# Refining a minibinder against the flagellar chaperone FliS

The target is FliS from Alphaproteobacteria, a chaperone involved in flagellar secretion. The binding site lies mostly on helices in the latter half of its chain and mixes nonpolar, polar and charged side chains.

Target sequence: MVNSQYIDAYKKTEQSSNSVISSHEIVRTLMKELVNSMEKIVLDIQDERKRKQDNFLPYNALEEKYARQKSKNLSKSLSIIYGLQTSLDFEKALDIANNLFQLYEYCRHEIIRGFSQKIENGIIKAIDVINQIMEGWQEIPSLEK

The starting binder has 63 residues and three helices: METPKEKSKRYKKEAKELKEEYKKTGDEEKLKEAMNAHLKGIAYKAKDNGDYEIFEILMKPFE

Computed backbone of the complex, before any changes:
Amino acid sequence: MVNSQYIDAYKKTEQSSNSVISSHEIVRTLMKELVNSMEKIVLDIQDERKRKQDNFLPYNALEEKYARQKSKNLSKSLSIIYGLQTSLDFEKALDIANNLFQLYEYCRHEIIRGFSQKIENGIIKAIDVINQIMEGWQEIPSLEK
Amino acid sequence: METPKEKSKRYKKEAKELKEEYKKTGDEEKLKEAMNAHLKGIAYKAKDNGDYEIFEILMKPFE
């Protein structure tokens, strides 16, 4: 049994580097980016409501730019939700994984509905719930310090 | 009789205490319990706000 110490040290270093830092930081970053993207959708909805009240900005080129910008935030939000759902470990945390999967489904539905109907209420509720989850998530890796 | 607001605060406090226990012992079961309690806390906050769809989503697996 030659060099068993070196093999064990290599496995610990690689596992610690990959499984703890990258997994936690990726999920945390995705949640922050999701909130940012949803907040931009909310602001776009509110801004469009104000512009309709003014009745003074019917530029086709300007509307096309806003439409592309709004679609970008929608696409980003949906991509992040897909990534969060596919990152769930149903074998290790079955009950929690199922709760989170269904909650992400709620977020997806409310983002699509709010974007389509220009009603931000459900998106705001989704943002609040994701922020509450991040509060608990931030405390999980304290033993890693 | 405990209101939804009071249940939310109690579960979030429980989650924090369980997480501190996980920090001290490394007991992975305590981490799982802490995450469950945290989700229950979020669920009851949603109930207090009248968001029953979110409440039912988060509480369904615990029934």

Each design makes one edit to the current lead, initially this starting binder. All structures and changes in binding come from computation, not measurement.

## 1. I54V

Judged against the current lead, I54V confers diminished predicted binding. In the binder's third helix, I54 rests against target Y106 and V129. Valine is one carbon shorter and may fill that space less well, but its placement is too uncertain to confirm this. Isoleucine stays.

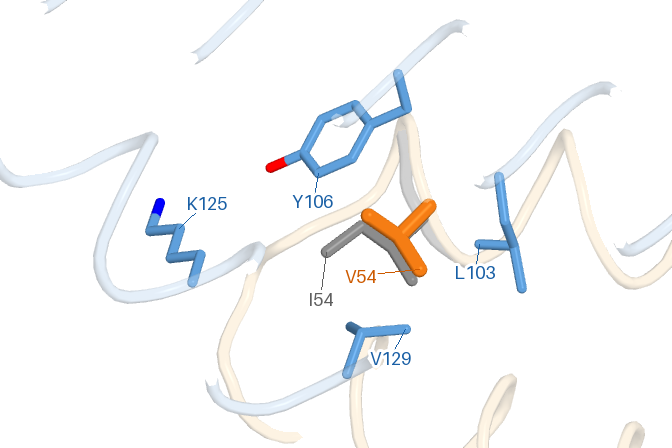
Binder edit I54V near target L103, Y106, K125 and V129, with the old side chain gray, the new one orange and target residues blue. Throughout, dashed lines are the polar contacts of just the one model drawn; the description keeps to bonds found in a majority of the models.

## 2. K45M

The predicted affinity of the K45M variant comes out about even with the current lead. K45, in the binder's second helix, lies against target Q132, whereas methionine finds no lasting partner. The lysine's contact seems to contribute little, and without a gain the edit is set aside.

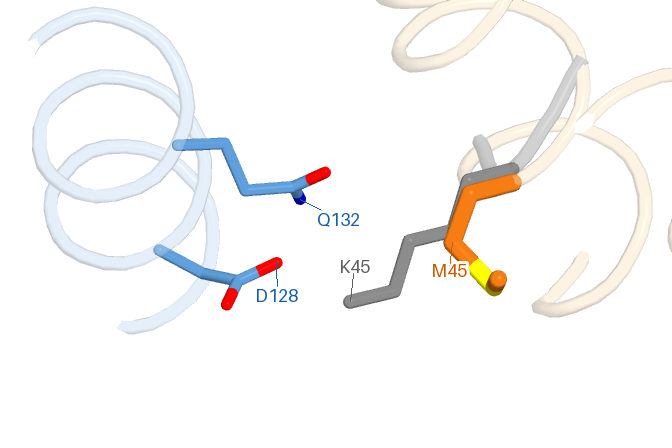
Binder edit K45M beside target D128 and Q132.

## 3. N49K

The N49K variant's predicted affinity for the target increases greatly. N49, near the end of the binder's second helix, has no consistent contact. Lysine is longer and positively charged, and it forms a salt bridge with target D128. That pairing probably explains the gain, which comes even though binder L39 loses its contact with target N99. This design becomes the current lead.

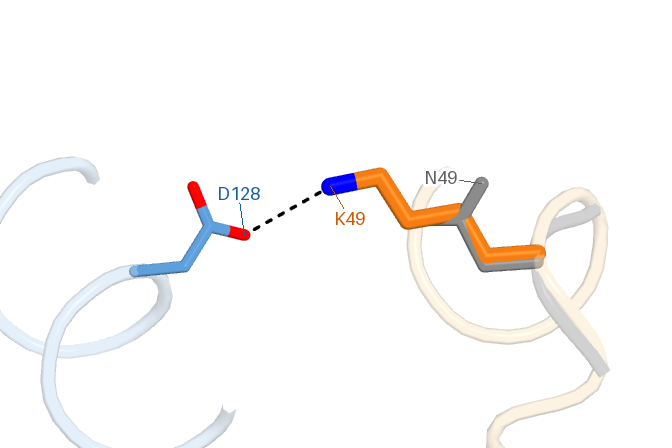
Binder edit N49K beside target D128.

## 4. L39T

L39T yields a binder predicted to grip the target far less firmly than the current lead. In the second helix, L39 grazes target I96, N99 and L100, while threonine only brushes N99. Binder H38 also loses its hydrogen bond to the target's G136 backbone. A small polar residue probably covers this largely nonpolar patch poorly. Leucine stays.

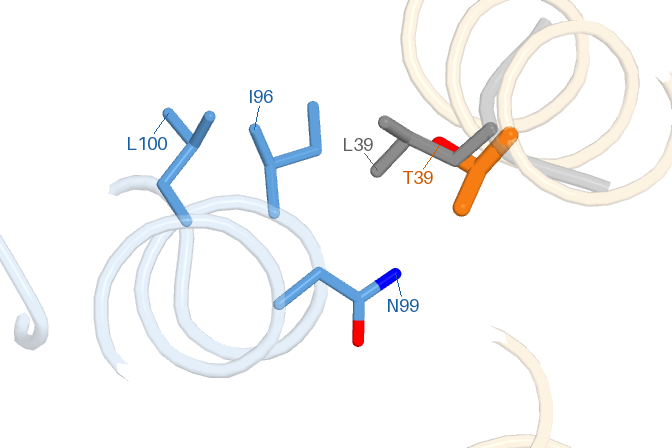
Binder edit L39T near target I96, N99 and L100.

## 5. L39D

Against the current lead, L39D confers weaker predicted binding. The binder shifts on the target, and aspartate trades leucine's light contacts for packing and a hydrogen bond with target Y6. Binder M35 and N36 both leave target I96. A charge seems ill suited to the original patch, and the edit is dropped.

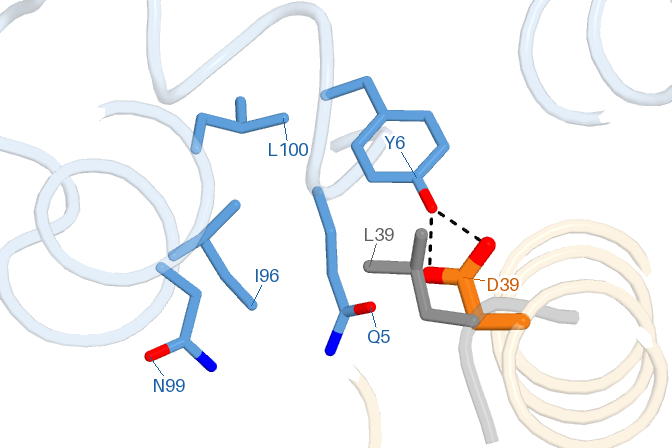
Binder edit L39D with target Q5, Y6, I96, N99 and L100.

## 6. K23P

The modelled affinity of the K23P variant comes out far behind the current lead. K23, in the binder's first helix, only skims target E139. Proline settles against target P141, but binder N36 and I57 lose contact with target I96 and L103, respectively. Proline cannot donate a backbone hydrogen bond, so it may distort the helix. Lysine stays.

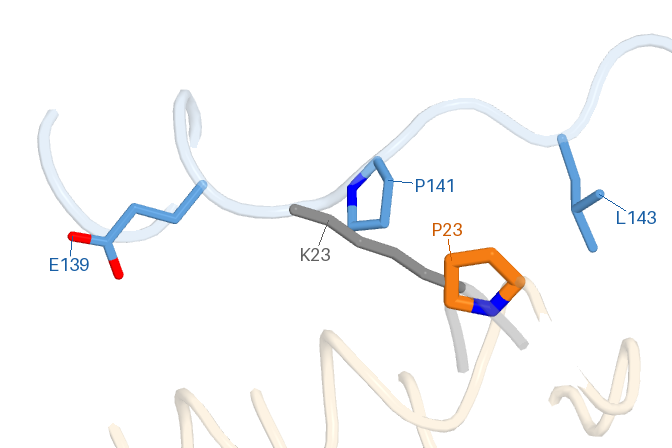
Binder edit K23P near target E139, P141 and L143.

## 7. L58W

The L58W variant's predicted affinity falls sharply. L58, in the binder's third helix, makes only glancing contact with target N99 and L103. Tryptophan cannot be placed reliably, so contacts offer no explanation, though its large ring may simply not fit. The current lead stands.

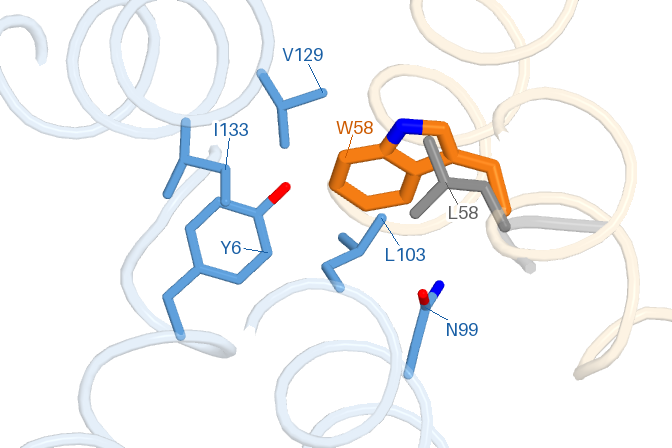
Binder edit L58W with target Y6, N99, L103, V129 and I133.

## 8. I42T

I42T yields a binder expected to hold the target more firmly than the current lead. In the second helix, I42 meets target Q132 and I133, while threonine retains only Q132.

Elsewhere, binder L39 takes over target I96 from M35 and N36 and regains target N99, and binder K32 reaches target L94. The smaller side chain may let the helix seat better, so that a local loss benefits its neighbours. The edit is carried forward.

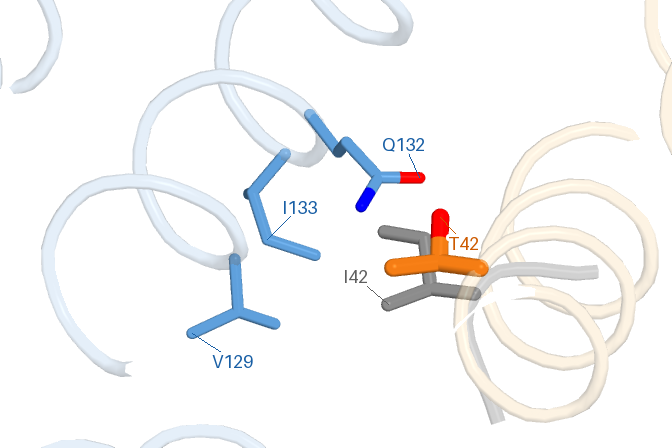
Binder edit I42T beside target V129, Q132 and I133.

## 9. N36H

Compared with the current lead, N36H confers improved predicted binding. N36, in the binder's second helix, now has no stable partner. Histidine hydrogen-bonds to the backbone of target L94, perhaps because its ring reaches a little farther. The binder's tail also engages: F62 meets target N99, and E63 forms a backbone-to-backbone hydrogen bond with target D95. This design becomes the current lead.

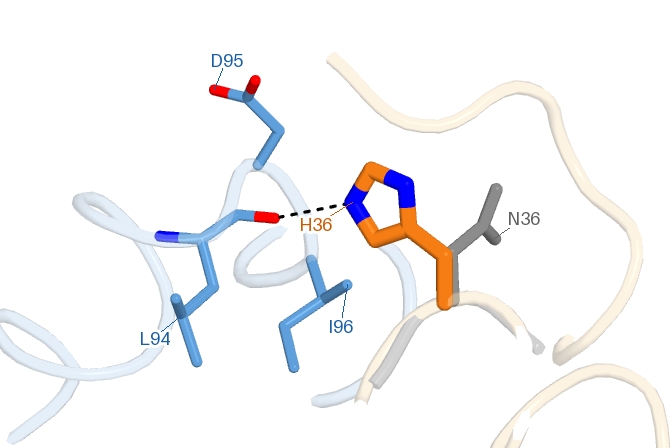
Binder edit N36H beside target L94, D95 and I96.

## 10. K49M

Set against the current lead, the K49M variant comes out far behind in predicted affinity. Methionine has similar reach but no charge, and the salt bridge with target D128 gives way to a faint contact. Hydrogen bonds at the binder's tail also rearrange. Together with design 3, this suggests that the charge matters more than length alone. Lysine stays.

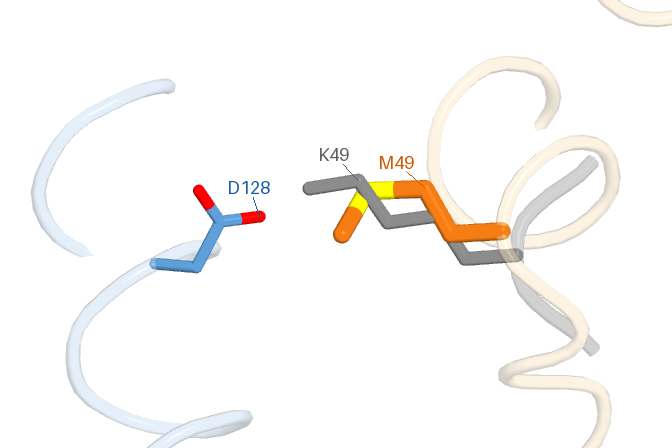
Binder edit K49M beside target D128.

## 11. I57V

The I57V variant's computed affinity decreases steeply. In the binder's third helix, I57 nestles against target Q102, L103 and Y106, and its backbone hydrogen-bonds to target N99. Valine keeps only Q102, and binder K60 and E63 lose their backbone hydrogen bonds to the target. It appears too short to span this surface and is not kept.

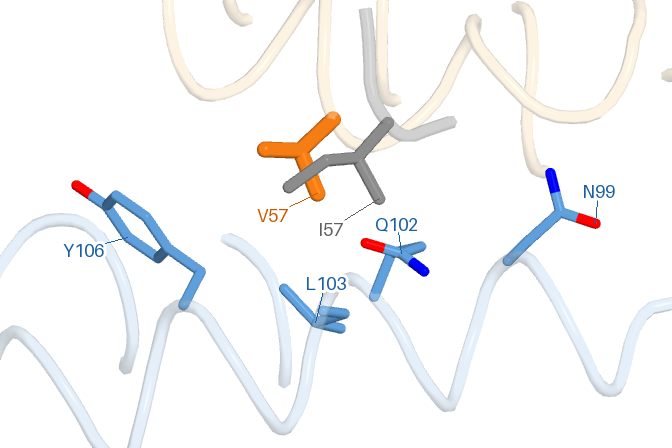
Binder edit I57V with target N99, Q102, L103 and Y106.

## 12. I57L

I57L yields a binder predicted to grip less firmly than the current lead. Leucine preserves the packing with target Q102, L103 and Y106. However, the backbone hydrogen bonds to target N99 from binder positions 57 and 60 disappear, and one from L58 appears. Since leucine matches isoleucine in size, the branching pattern probably matters too. Isoleucine stays.

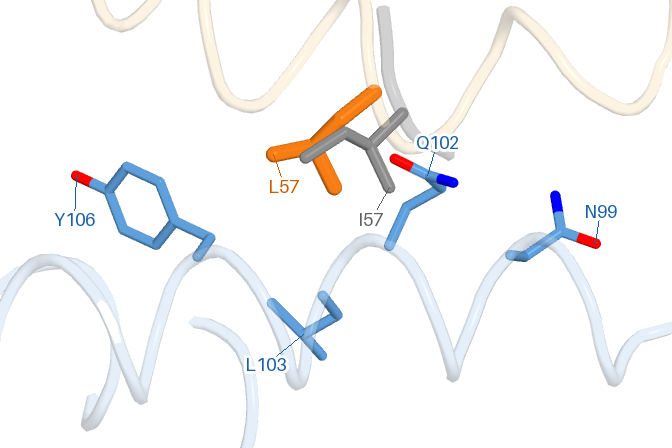
Binder edit I57L with target N99, Q102, L103 and Y106.

## 13. H38Y

Judged against the current lead, H38Y confers much weaker predicted binding. H38, in the second helix, lies against target G136 and hydrogen-bonds to the backbones of target Q132 and G136. Tyrosine keeps these contacts and adds packing with Q132.

The cost may lie elsewhere: binder K19 loses its hydrogen bond to G136, and binder L31 and K32 leave target L94. The larger ring plausibly displaces the surrounding interface. Histidine stays.

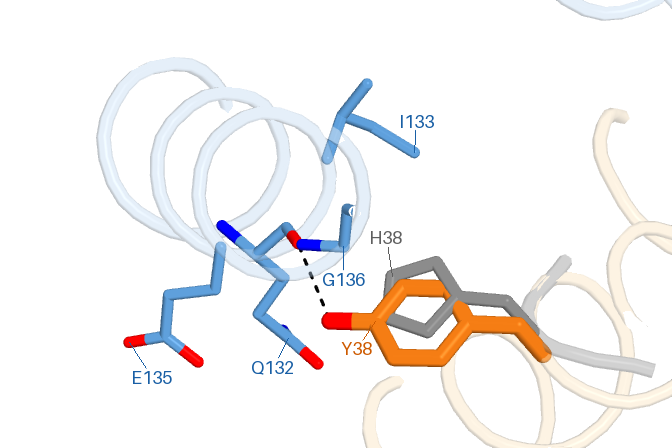
Binder edit H38Y with target Q132, I133, E135 and G136.

## 14. K19L

The predicted affinity of the K19L variant trails the current lead by a wide margin. From the first helix, K19 makes a salt bridge with target E139 and a hydrogen bond to the G136 backbone. Leucine touches target E139 and I140 but can form neither bond, and the binder's second helix loses packing with target L94. Nonpolar contact seems a poor substitute here, so the edit is dropped.

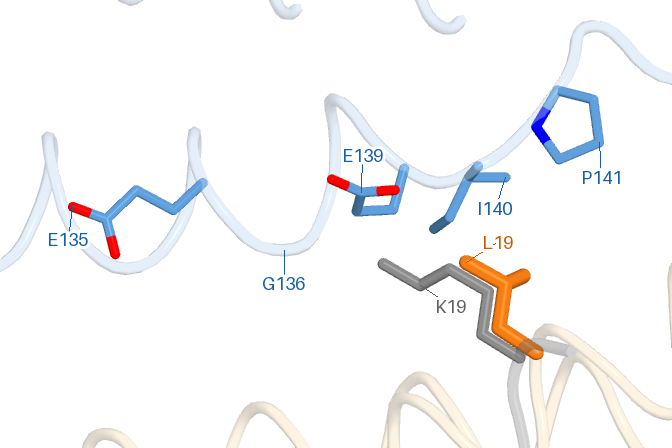
Binder edit K19L with target E135, G136, E139, I140 and P141.

## 15. L39F

The L39F variant's predicted affinity is roughly maintained. Binder L39 now sits against target I96, N99 and I133, and phenylalanine keeps those partners while adding L100. Considered alongside threonine and aspartate in an earlier background, this suggests a preference for a sizeable nonpolar residue, with no reward for extra bulk. The current lead is unchanged.

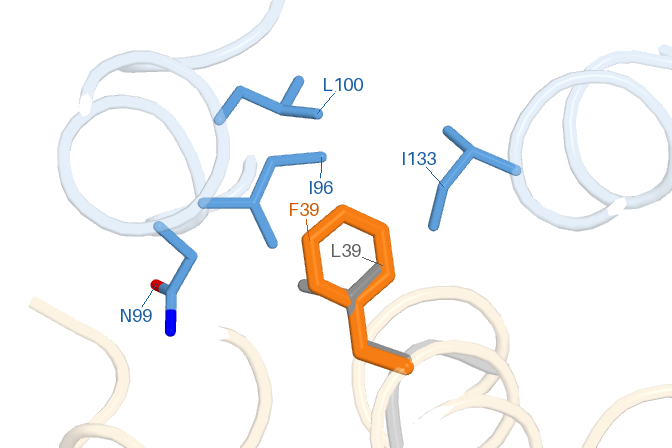
Binder edit L39F with target I96, N99, L100 and I133.

## 16. L58V

L58V yields a binder expected to hold the target much more loosely than the current lead. Binder L58 lightly brushes target N99, L103 and V129, and valine's placement is unreliable. With both larger and smaller replacements faring poorly, leucine may help position the third helix, although the contacts do not establish this. Leucine stays.

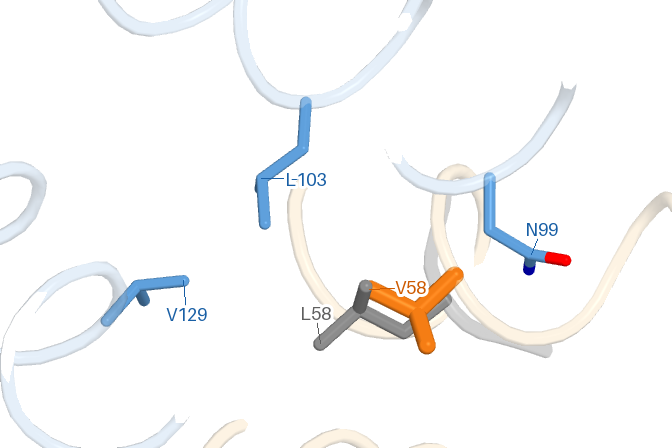
Binder edit L58V near target N99, L103 and V129.

## 17. L31M

Relative to the current lead, L31M confers greatly diminished predicted binding. Early in the second helix, L31 touches both target L94 and I140. Methionine keeps I140 but exchanges L94 for S142 and L143, while binder K32 loses its salt bridge with target D95. Branched leucine seems better shaped to link these parts of the site, and it is retained.

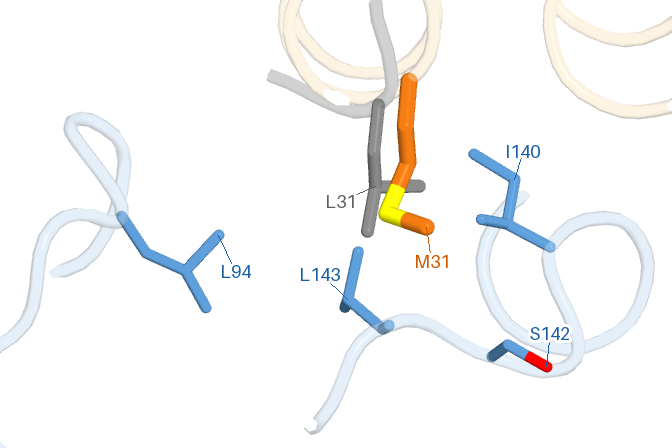
Binder edit L31M with target L94, I140, S142 and L143.

## 18. I57R

The modelled affinity of the I57R variant comes out behind the current lead. Arginine hydrogen-bonds to target Q102 and H109 and still lies against Q102 and Y106. It gives up isoleucine's contact with L103 and backbone hydrogen bond to N99, and binder K60 and E63 lose their backbone hydrogen bonds too. The new polar contacts apparently cannot repay the disturbed fit. Isoleucine stays.

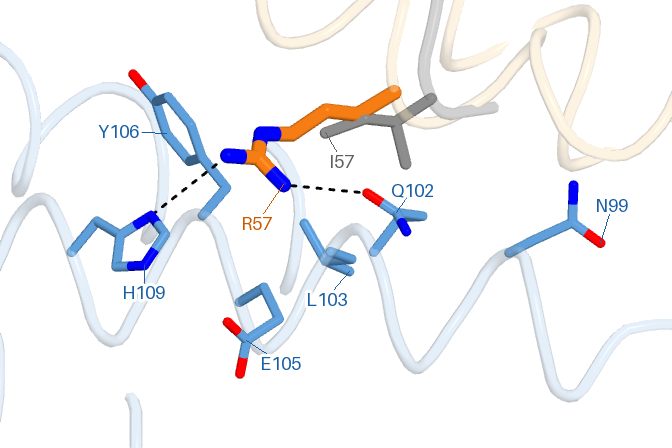
Binder edit I57R with target N99, Q102, L103, E105, Y106 and H109.

## 19. E53A

The E53A variant's predicted affinity decreases. In the third helix, E53 leans on target Y106 but sits near the like charge of target E110. Alanine removes that potential repulsion, yet hardly reaches Y106, and binder K32 loses its salt bridge with target D95. The lost contacts probably outweigh any electrostatic relief, and the edit is not kept.

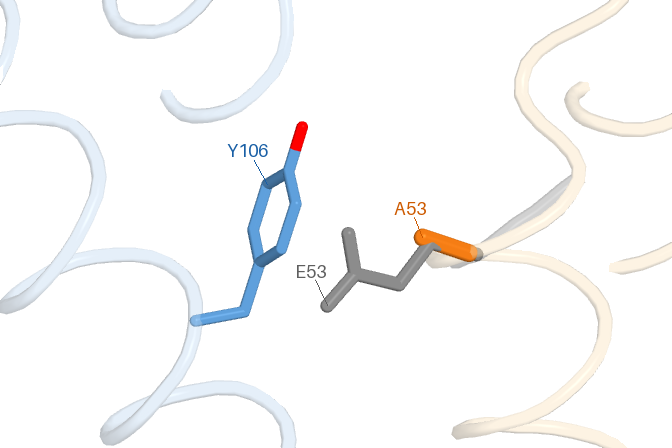
Binder edit E53A beside target Y106.

## The resulting binder

The best design overall is design 9, which combines N49K, I42T and N36H. Its predicted binding is far better than the starting binder's, and its interface is modelled with confidence.

Final sequence: METPKEKSKRYKKEAKELKEEYKKTGDEEKLKEAMHAHLKGTAYKAKDKGDYEIFEILMKPFE

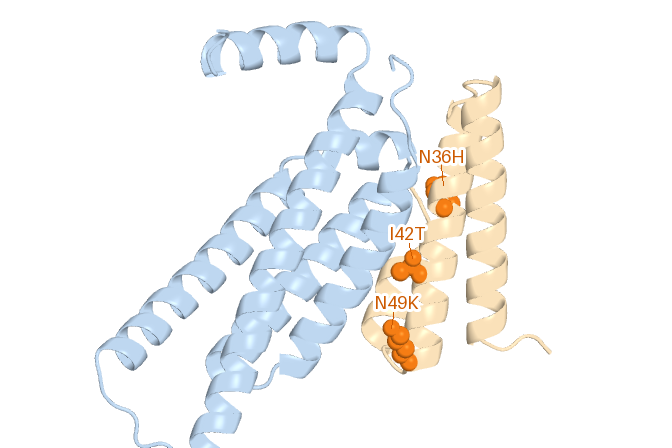
The whole final complex, with the target pale blue, the binder pale orange and side chains that differ from the start as orange spheres.

## What this target wants from a binder

The predictions favor positive charges facing the target's acidic residues, especially binder K49 opposite D128 and binder K19 opposite E139. They also favor histidine at binder positions 36 and 38, where it hydrogen-bonds to the target backbone.

Nonpolar contacts appear to depend on shape. The preferred binder residues are I57 against target Q102, L103 and Y106, I54 against target Y106 and V129, L31 between target L94 and I140, and L58 despite its light contact. Binder position 39 accepts leucine or phenylalanine, position 42 does better with threonine than isoleucine, and position 45 tolerates methionine.

The predictions argue against uncharged replacements at binder positions 19 and 49, small polar or acidic residues at 39, proline at 23, tyrosine at 38, and shortened side chains at 53, 54, 57 or 58. They favor edits that preserve the fit of the whole interface, since a new local contact often comes with losses elsewhere.